Replacements in a Designed Minibinder Against a BamE Domain-Containing Protein

The target is the outer membrane protein assembly factor BamE domain-containing protein from Pseudomonadota.

Target sequence: MRRLLTLLLGALTMLGLSGCDAVNMQDLKPGVSTGYDVRDKLGKPGIEWRNDDGSVTWEYTRQPEGTQCFMATIGPDNILKSLENVLTPQNFARVAPGWNRDQVRRLLGKPRSVQKFALKKEEVWDWRLPAEFSAEVFFNIHFDEDGKVTGTSRSTETKG

Starting binder sequence: MKVRVYYLPWGPKGDLVKRLRVYEDGRAIVEIYDDVSEEDYNYAVDYYKDYFDEDTKVTFERVQ

Predicted structure:
């Protein structure tokens, strides 16, 4: 019974963008792959950040539908230095009151959504995280009307 | 029906509210810790009563 379902694996993986990303990510090797290889496999980045050491960082988010955001750092020698998911507890803990929108985007990438609360003139960014106990899970950053972080929160969403 | 539950803190005095429950039918329930002072309770009510759009019915509960 369990083995009958594996024969349809190819069709099911083709429906998931995660399968295509897994293959493309496996072909990219830090210390070996070039920035051209990264663009060839992953396409145009959502944004490019220029770093103080002459490297660049390219954003490849899988939001809003996915649960990851990849950052590819390309050295001044055009060699891939790192390719990592940035939506991690370690990075969430770095967000501090007073940060601006660019600092947050540089750390966590493009959010899944931006919600504005007109009466309080506040803005909430969220990122989708892996589901827990059948609930959808989000990490949230709250901004004041001046675009400064006031705090972070976690939320879950379930169907009734 | 869908409910989104925010786990705080956020807001000016982040330790006053335990959870914020937001329902798709336009209800929001603000769960305020039962050990806060009367002053802090009134502050939380004043802050959250107007946080959402005017179509949202906001209610407040004391919780452990």
């Amino acid at each position: 019974m369990r083995r009958l379902l594996t024969l349809l694996l190819g069709a099911l993986t083709m429906l998931g963008l995660s399968g295509c990303d897994a293959v493309n990510m496996q072909d990219l090797k830090p210390g070996v792959s070039t920035g051209y290889d990264v663009r060839d496999k992953l396409g145009k980045p959502g944004i490019e950040w220029r770093n103080d050491d002459g490297s660049v960082t390219w954003e490849y988010t899988r939001q809003p539908e996915g649960t990851q955001c990849f950052m590819a750092t390309i050295g001044p020698d055009n060699i891939l230095k790192s390719l990592e998911n940035v939506l991690t507890p370690q990075n969430f803990a770095r967000v501090a009151p007073g940060w601006n929108r660019d600092q947050v985007r540089r750390l966590l990438g493009k959010p899944r959504s931006v919600q504005k609360f007109a009466l309080k003139k506040e803005e909430v960014w969220d990122w989708r995280l892996p589901a827990e106990f059948s609930a959808e899970v989000f990490f949230n950053i709250h901004f004041d009307e001046d675009g400064k972080v006031t705090g972070t929160s976690r939320s879950t969403e379930t169907k009734g | 029906m869908k409910v989104r539950v925010y786990y705080l803190p956020w807001g000016p005095k982040g330790d006053l509210v335990k959870r914020l429950r937001v329902y798709e039918d336009g209800r929001a329930i603000v769960e305020i810790y039962d050990d806060v002072s009367e002053e802090d309770y009134n502050y939380a009510v004043d802050y959250y009563k107007d946080y959402f759009d005017e179509d949202t019915k906001v209610t407040f509960e004391r919780v452990q």

The structures and binding effects described here are inferred by computation; none has been observed in an experiment.

The first step is P9N, in strand 1 of the binder. The P9N variant's affinity probably rises above that of the parent, here the starting design. Pro9 has no steady contact with the target. Asn9 pairs backbone to backbone with the target's Thr152, adds a further hydrogen bond to that residue, and rests against Thr152 and Ser153. The neighbouring binder residue Trp10 also gains contacts with the target's Val95, Ala96 and Pro97. A likely reason is that proline has no backbone NH to offer, whereas asparagine has one and a polar side chain as well. P9N is carried forward.

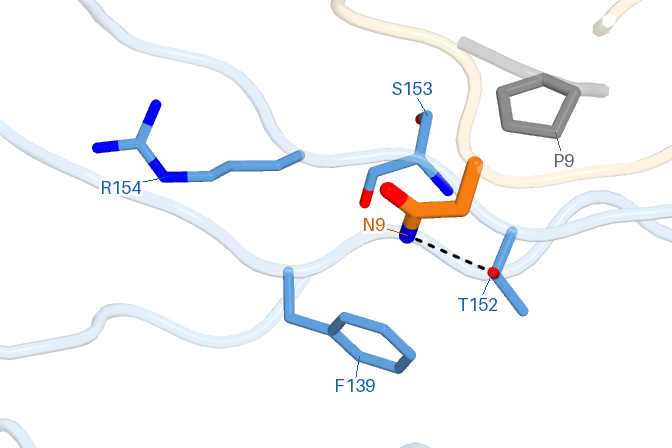
Close-up of P9N with the old binder laid onto the new pose, showing the old side chain in gray, the new one in orange and target residues Phe139, Thr152, Ser153 and Arg154 in blue. Only one of the repeated predictions is pictured each time, with dashes for its possible hydrogen bonds; the text follows the consensus of the predictions, so the two can differ.

The next step pairs R4L with V5P, both in strand 1. If the two go ahead together, the parent is predicted to remain by far the better binder of the target. In the parent, Arg4 forms salt bridges with the target's Asp126 and Glu157, though it also lies near the like-charged Arg112, and Val5 pairs backbone to backbone with Thr156. With both replacements, the model finds no dependable placement. Leucine cannot form salt bridges and proline lacks a backbone NH, so either change could do harm; the pair does not show which matters more. The parent stands.

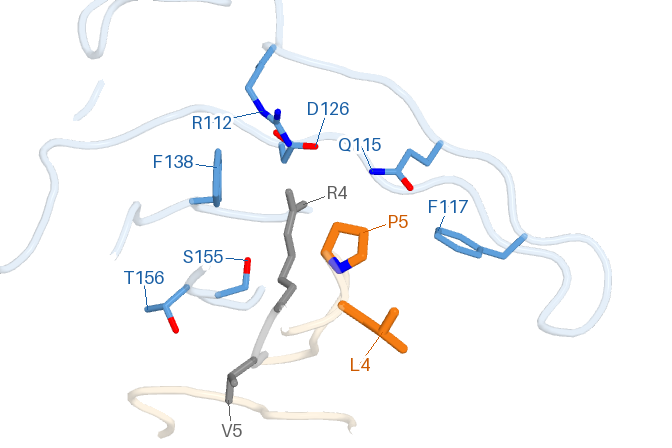
Close-up of R4L and V5P with target residues Arg112, Gln115, Phe117, Asp126, Phe138, Ser155 and Thr156.

D50R changes a binder loop residue. As far as binding the target goes, D50R is predicted to be neutral. Both Asp50 and Arg50 make only light contact with the target's Leu119 and Lys120. Elsewhere, Tyr47 loses its hydrogen bond to Glu122 and Tyr51 its contact with Phe117. Arginine also brings positive charge towards Lys120, so the contacts do not explain why the prediction holds level. The replacement is not carried forward.

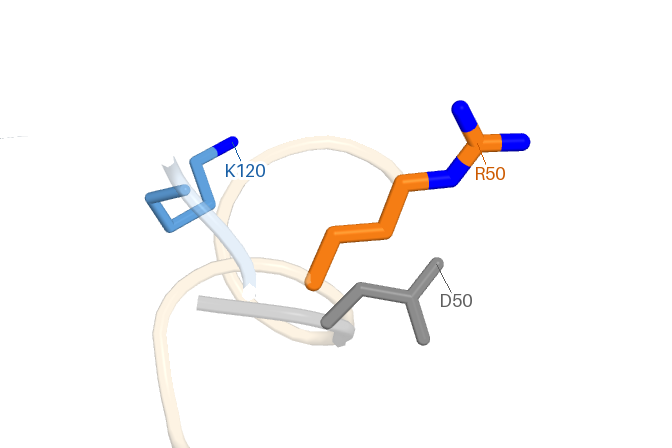
Close-up of D50R with target residue Lys120.

F52V lies in the same loop. According to the prediction, F52V makes the binder worse at holding the target. Phe52 lightly touches the target's Phe117 and Leu119, while Val52 only grazes Ala118. The binder's Tyr47 and Tyr51 lose the same contacts as in D50R, so those losses alone are a poor explanation. Valine's smaller nonpolar surface may contribute. The parent keeps Phe52.

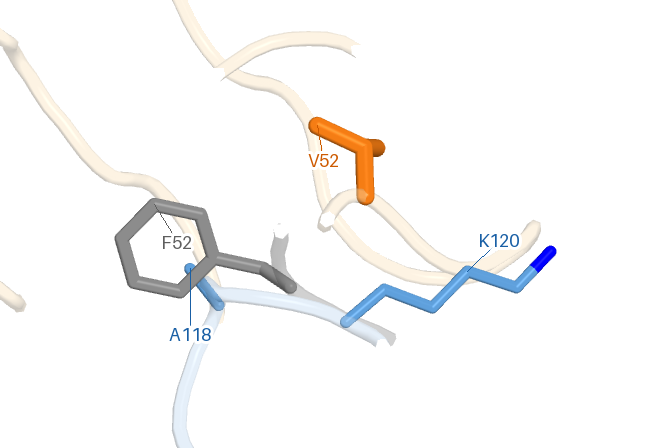
Close-up of F52V with the old binder laid onto the new pose, and target residues Ala118 and Lys120.

D25W falls in a binder loop with no steady contact with the target. As long as D25W is included, the binder is predicted to underperform the parent by a wide margin. The model no longer settles on a reliable pose, so there are no new contacts to compare. Since Asp25 is not a contact residue, the harm may arise within the binder itself, where a side chain as large as tryptophan could be hard to accommodate. Asp25 stays.

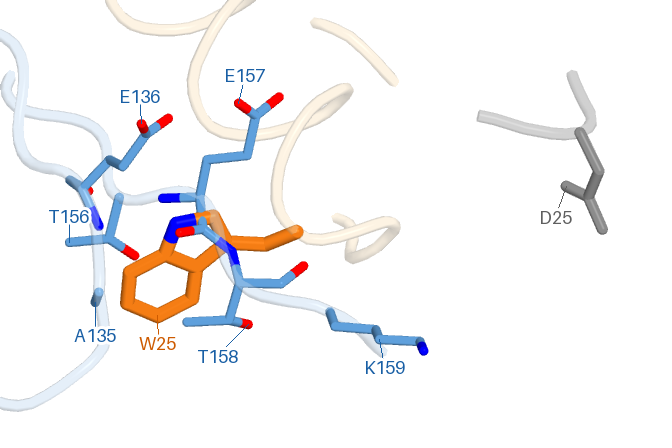
Close-up of D25W with the variant laid onto the earlier design's pose, and target residues Ala135, Glu136, Thr156, Glu157, Thr158 and Lys159.

Y6Q returns to strand 1. The Y6Q variant's affinity probably sinks far below the parent's. Tyr6 lies against the target's Asn140 and Ser155, and with Gln6 the predicted placement becomes unreliable. Glutamine is polar and has no aromatic ring, so it probably gives up nonpolar surface that this position uses. The replacement is dropped.

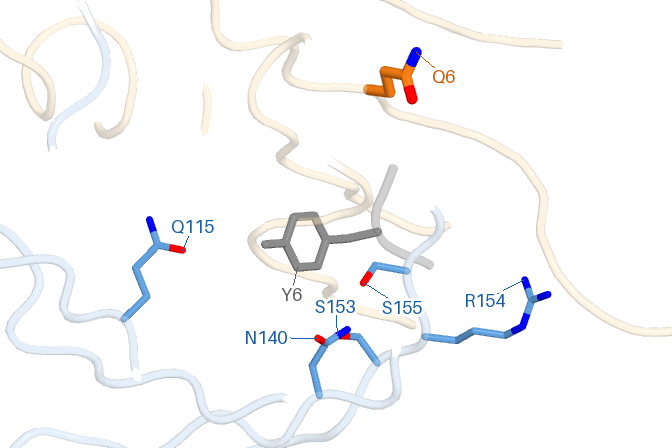
Close-up of Y6Q with the variant laid onto the earlier design's pose, and target residues Gln115, Asn140, Ser153, Arg154 and Ser155.

Y6R tests a charged side chain at the same position. If Y6R goes ahead, the parent is expected to be much the better binder of the target. Again the contacts of Tyr6 with Asn140 and Ser155 are not replaced by any trustworthy arrangement. Arginine is long, but its charged end is a poor substitute for a largely nonpolar ring, which may be the difficulty. Tyr6 remains in the parent.

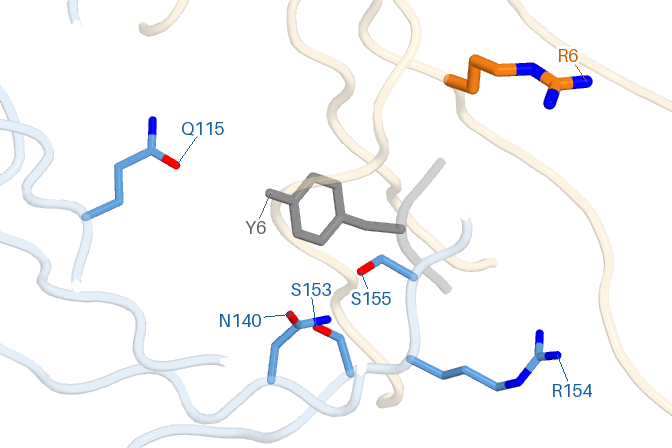
Close-up of Y6R with the variant laid onto the earlier design's pose, and target residues Gln115, Asn140, Ser153, Arg154 and Ser155.

D25E revisits the binder's loop position 25 with a far milder change. As far as binding the target goes, D25E is predicted to be strongly detrimental. Asp25 has no steady target contact to lose, yet confidence in the pose disappears. Glutamate keeps the negative charge, so charge alone does not seem to satisfy this position; like tryptophan, it is larger than aspartate, and the loop may require a compact residue. The parent is unchanged.

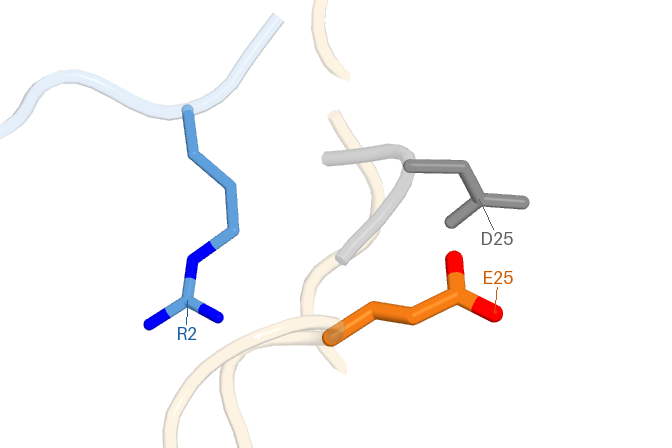
Close-up of D25E with the variant laid onto the earlier design's pose, and target residue Arg2.

V22E lies in strand 2, also away from any steady target contact. According to the prediction, V22E makes the binder much worse at holding the target. No dependable pose emerges. Glutamate puts a charge where valine is nonpolar, which probably disturbs the binder's own packing rather than a direct contact. Val22 is retained.

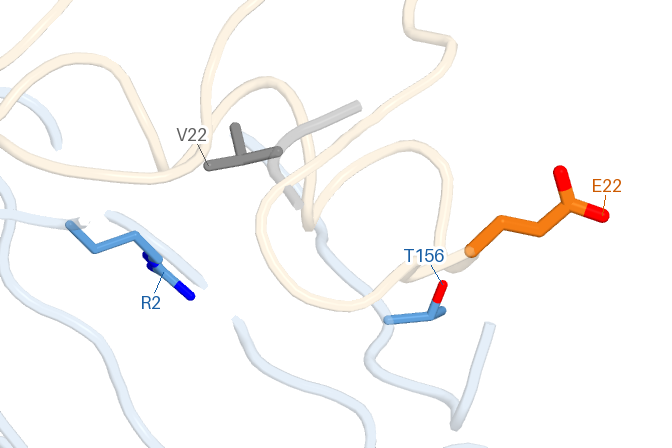
Close-up of V22E with the variant laid onto the earlier design's pose, and target residues Arg2 and Thr156.

K2Y is a replacement in the loop at the start of the binder. As long as K2Y is included, the binder is predicted to track the parent closely. Lys2 lightly touches the target's Glu157, Thr158, Lys159 and Gly160; Tyr2 rests more firmly on Thr158 and Lys159. The aromatic surface may offset the loss of lysine's positive charge near Glu157. With no clear gain, Lys2 stays.

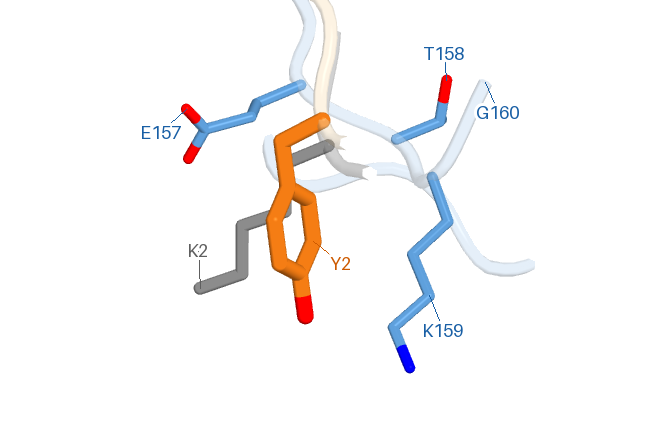
Close-up of K2Y with target residues Glu157, Thr158, Lys159 and Gly160.

The following step joins L20I in strand 2 with A44V in helix 1. The double variant's affinity probably rises above the parent's. Neither position has a steady target contact before or after, so the interface does not explain the gain. Both replacements are nonpolar, and a better fit within the binder is possible, but the pair cannot be separated. Both are carried forward.

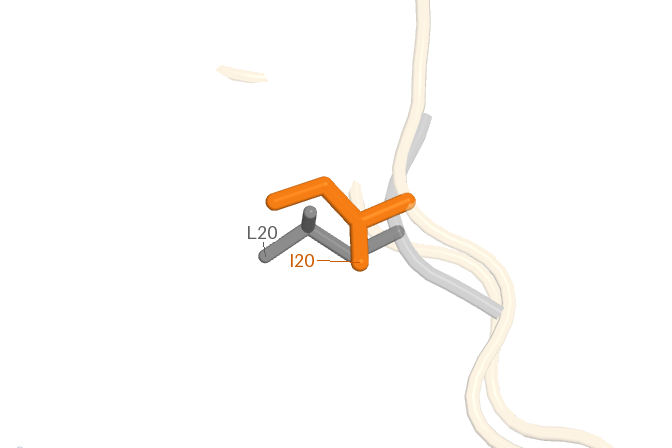
Close-up of L20I, with no target residue close enough to be drawn.

Y6L brings a nonpolar, non-aromatic side chain to position 6. If Y6L goes ahead, the parent is predicted to be outperformed as a binder of the target. Tyr6 lies on Asn140 and Ser155, whereas Leu6 lies on Ser153 and Ser155. Trp10 gains a backbone pairing with Thr152, Asp46 a hydrogen bond from its backbone to Lys120, and Tyr47 contact with Lys120, although Arg4 loses its salt bridge with Asp126. Leucine's nonpolar character probably suits the position where glutamine and arginine do not. Y6L joins the parent.

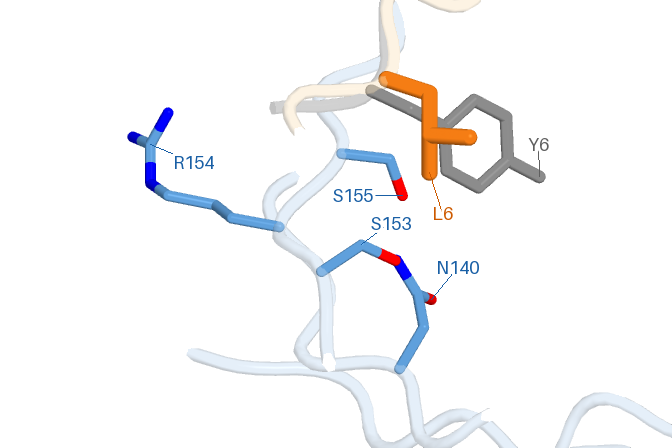
Close-up of Y6L with target residues Asn140, Ser153, Arg154 and Ser155.

L6Y comes next, together with Y7E beside it in strand 1. As far as binding the target goes, the pair is predicted to be detrimental. Tyr6 returns to Asn140 and Ser155. Glu7 keeps the backbone pairing with Arg154 and adds a salt bridge to it, while Arg4 regains its salt bridge with Asp126 and gains a hydrogen bond to Asn140. These added polar contacts do not make up for the change. Losing Leu6 may be part of the cost, but Y7E is not isolated. The parent keeps Leu6 and Tyr7.

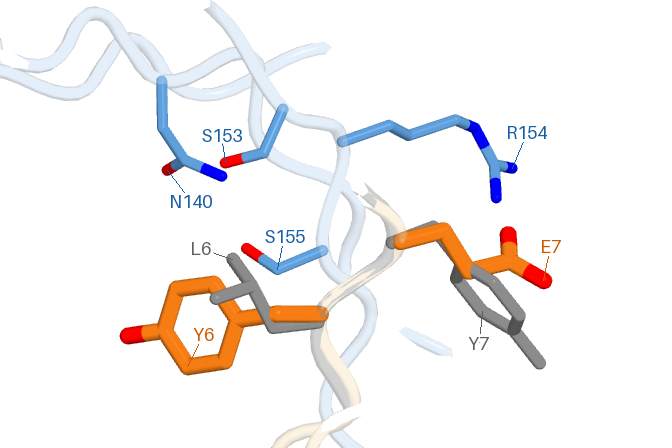
Close-up of L6Y and Y7E with target residues Asn140, Ser153, Arg154 and Ser155.

E54P alters a binder loop residue. According to the prediction, E54P makes the binder no better or worse at holding the target. Neither Glu54 nor Pro54 has a steady target contact, which fits the level result. Glu54 stays.

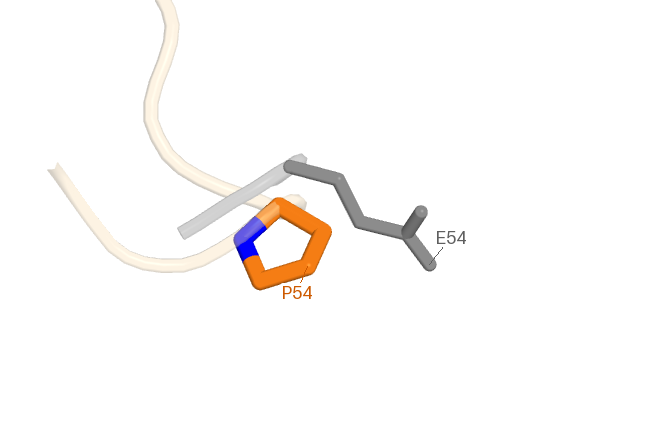
Close-up of E54P, with no target residue close enough to be drawn.

V5S, in strand 1, changes one of the positions altered earlier alongside Arg4. As long as V5S is included, the binder is predicted to underperform the parent by a large margin. Val5 pairs through its backbone with Thr156, and with Ser5 the pose can no longer be trusted. Serine still has a backbone NH, so the loss of valine's nonpolar side chain is the likelier cause. Val5 is kept.

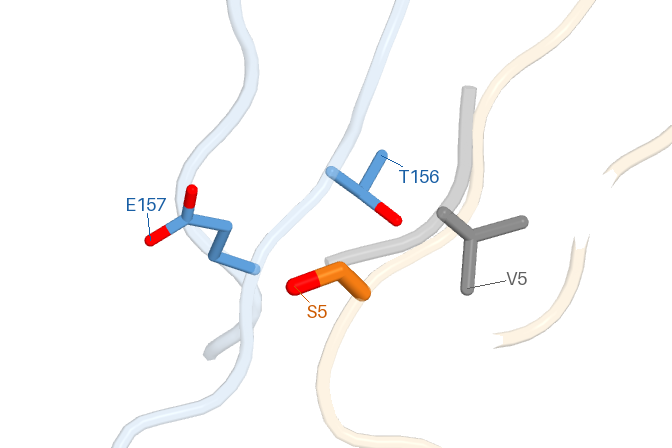
Close-up of V5S with target residues Thr156 and Glu157.

K2Q returns to the first loop. The K2Q variant's affinity probably sinks far below the parent's. Both Lys2 and Gln2 rest on Glu157; Tyr47 gains a backbone hydrogen bond to Lys120, while Arg4 loses contact with Ser155. These shifts hardly account for so large a drop. Glutamine has neither lysine's charge nor tyrosine's ring, which may matter. Lys2 remains.

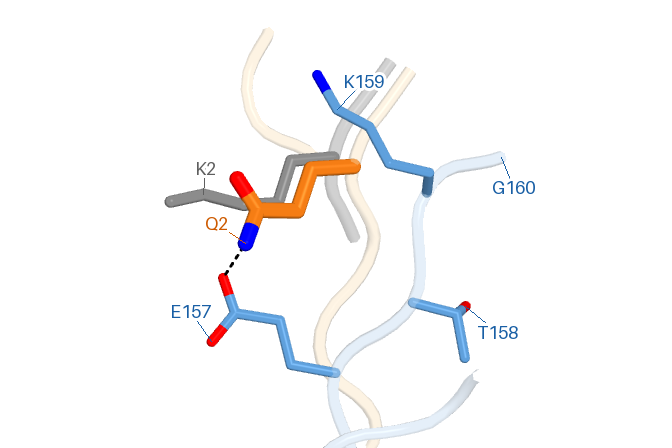
Close-up of K2Q with target residues Glu157, Thr158, Lys159 and Gly160.

Y47E replaces a tyrosine in helix 1. If Y47E goes ahead, the parent is expected to be by far the better binder of the target. Tyr47 lies against Lys120 and hydrogen-bonds to Glu122; with Glu47, no convincing pose remains. Glutamate loses the ring and would bring a second negative charge towards Glu122, a probable source of trouble. Tyr47 stays.

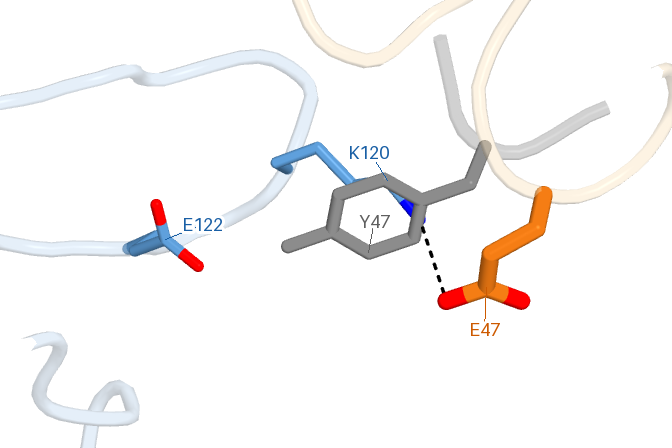
Close-up of Y47E with target residues Lys120 and Glu122.

D46S concerns the preceding helix residue. As far as binding the target goes, D46S is predicted to be detrimental. The hydrogen bond from the backbone of residue 46 to Lys120 survives, and the only recorded loss is Arg4's contact with Ser155. The contacts therefore leave the decline largely unexplained. Asp46 is retained.

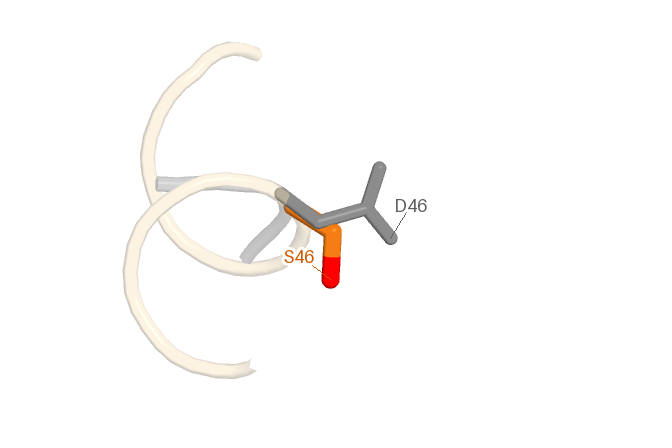
Close-up of D46S, with no target residue close enough to be drawn.

P12F sits in the loop after strand 1. According to the prediction, P12F makes the binder much worse at holding the target. Pro12 rests on Thr150, but Phe12 scarcely reaches it. The larger aromatic side chain probably does not fit where compact proline does. The parent keeps Pro12.

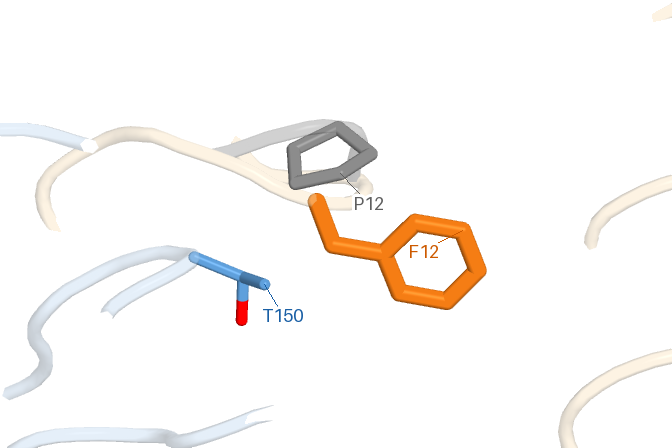
Close-up of P12F with target residue Thr150.

The overall best design is therefore the parent carrying P9N, L20I, A44V and Y6L, predicted to bind far better than the starting design.

Final binder sequence: MKVRVLYLNWGPKGDLVKRIRVYEDGRAIVEIYDDVSEEDYNYVVDYYKDYFDEDTKVTFERVQ

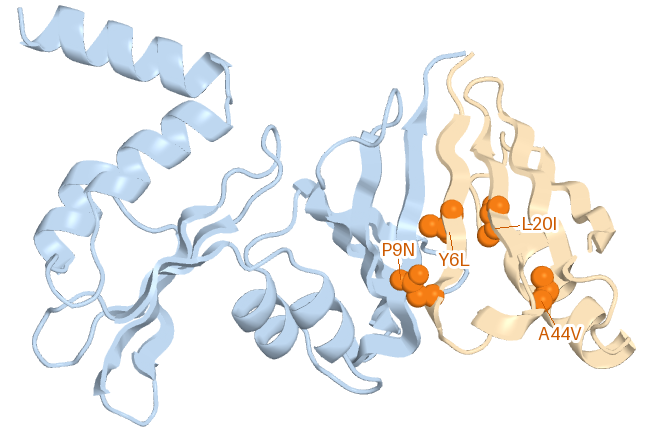
The whole final complex, with the target in pale blue, the binder in pale orange and the side chains that differ from the start as orange spheres.

For this target, the predictions favor a binder whose first strand pairs with the strand running from Thr152 to Thr158. Val3, Val5, Tyr7, Asn9 and Trp10 supply the backbone pairings. Position 5 favors valine over serine, and position 9 a polar asparagine over proline. Position 6 favors leucine, accepts tyrosine less well, and does poorly with glutamine or arginine. Trp10 covers Val95, Ala96, Pro97 and the Val149 to Thr152 stretch, while compact Pro12 suits Thr150. On the helix side, Tyr47 should keep its ring near Lys120 and Glu122. Position 2 appears to accept lysine or tyrosine but not glutamine. Away from the interface, Asp25 and nonpolar Val22 are best left alone, and the joint gain from L20I and A44V suggests that the binder's own packing deserves attention too. Arg4 is worth keeping as a precaution, since its replacement was tried only together with V5P.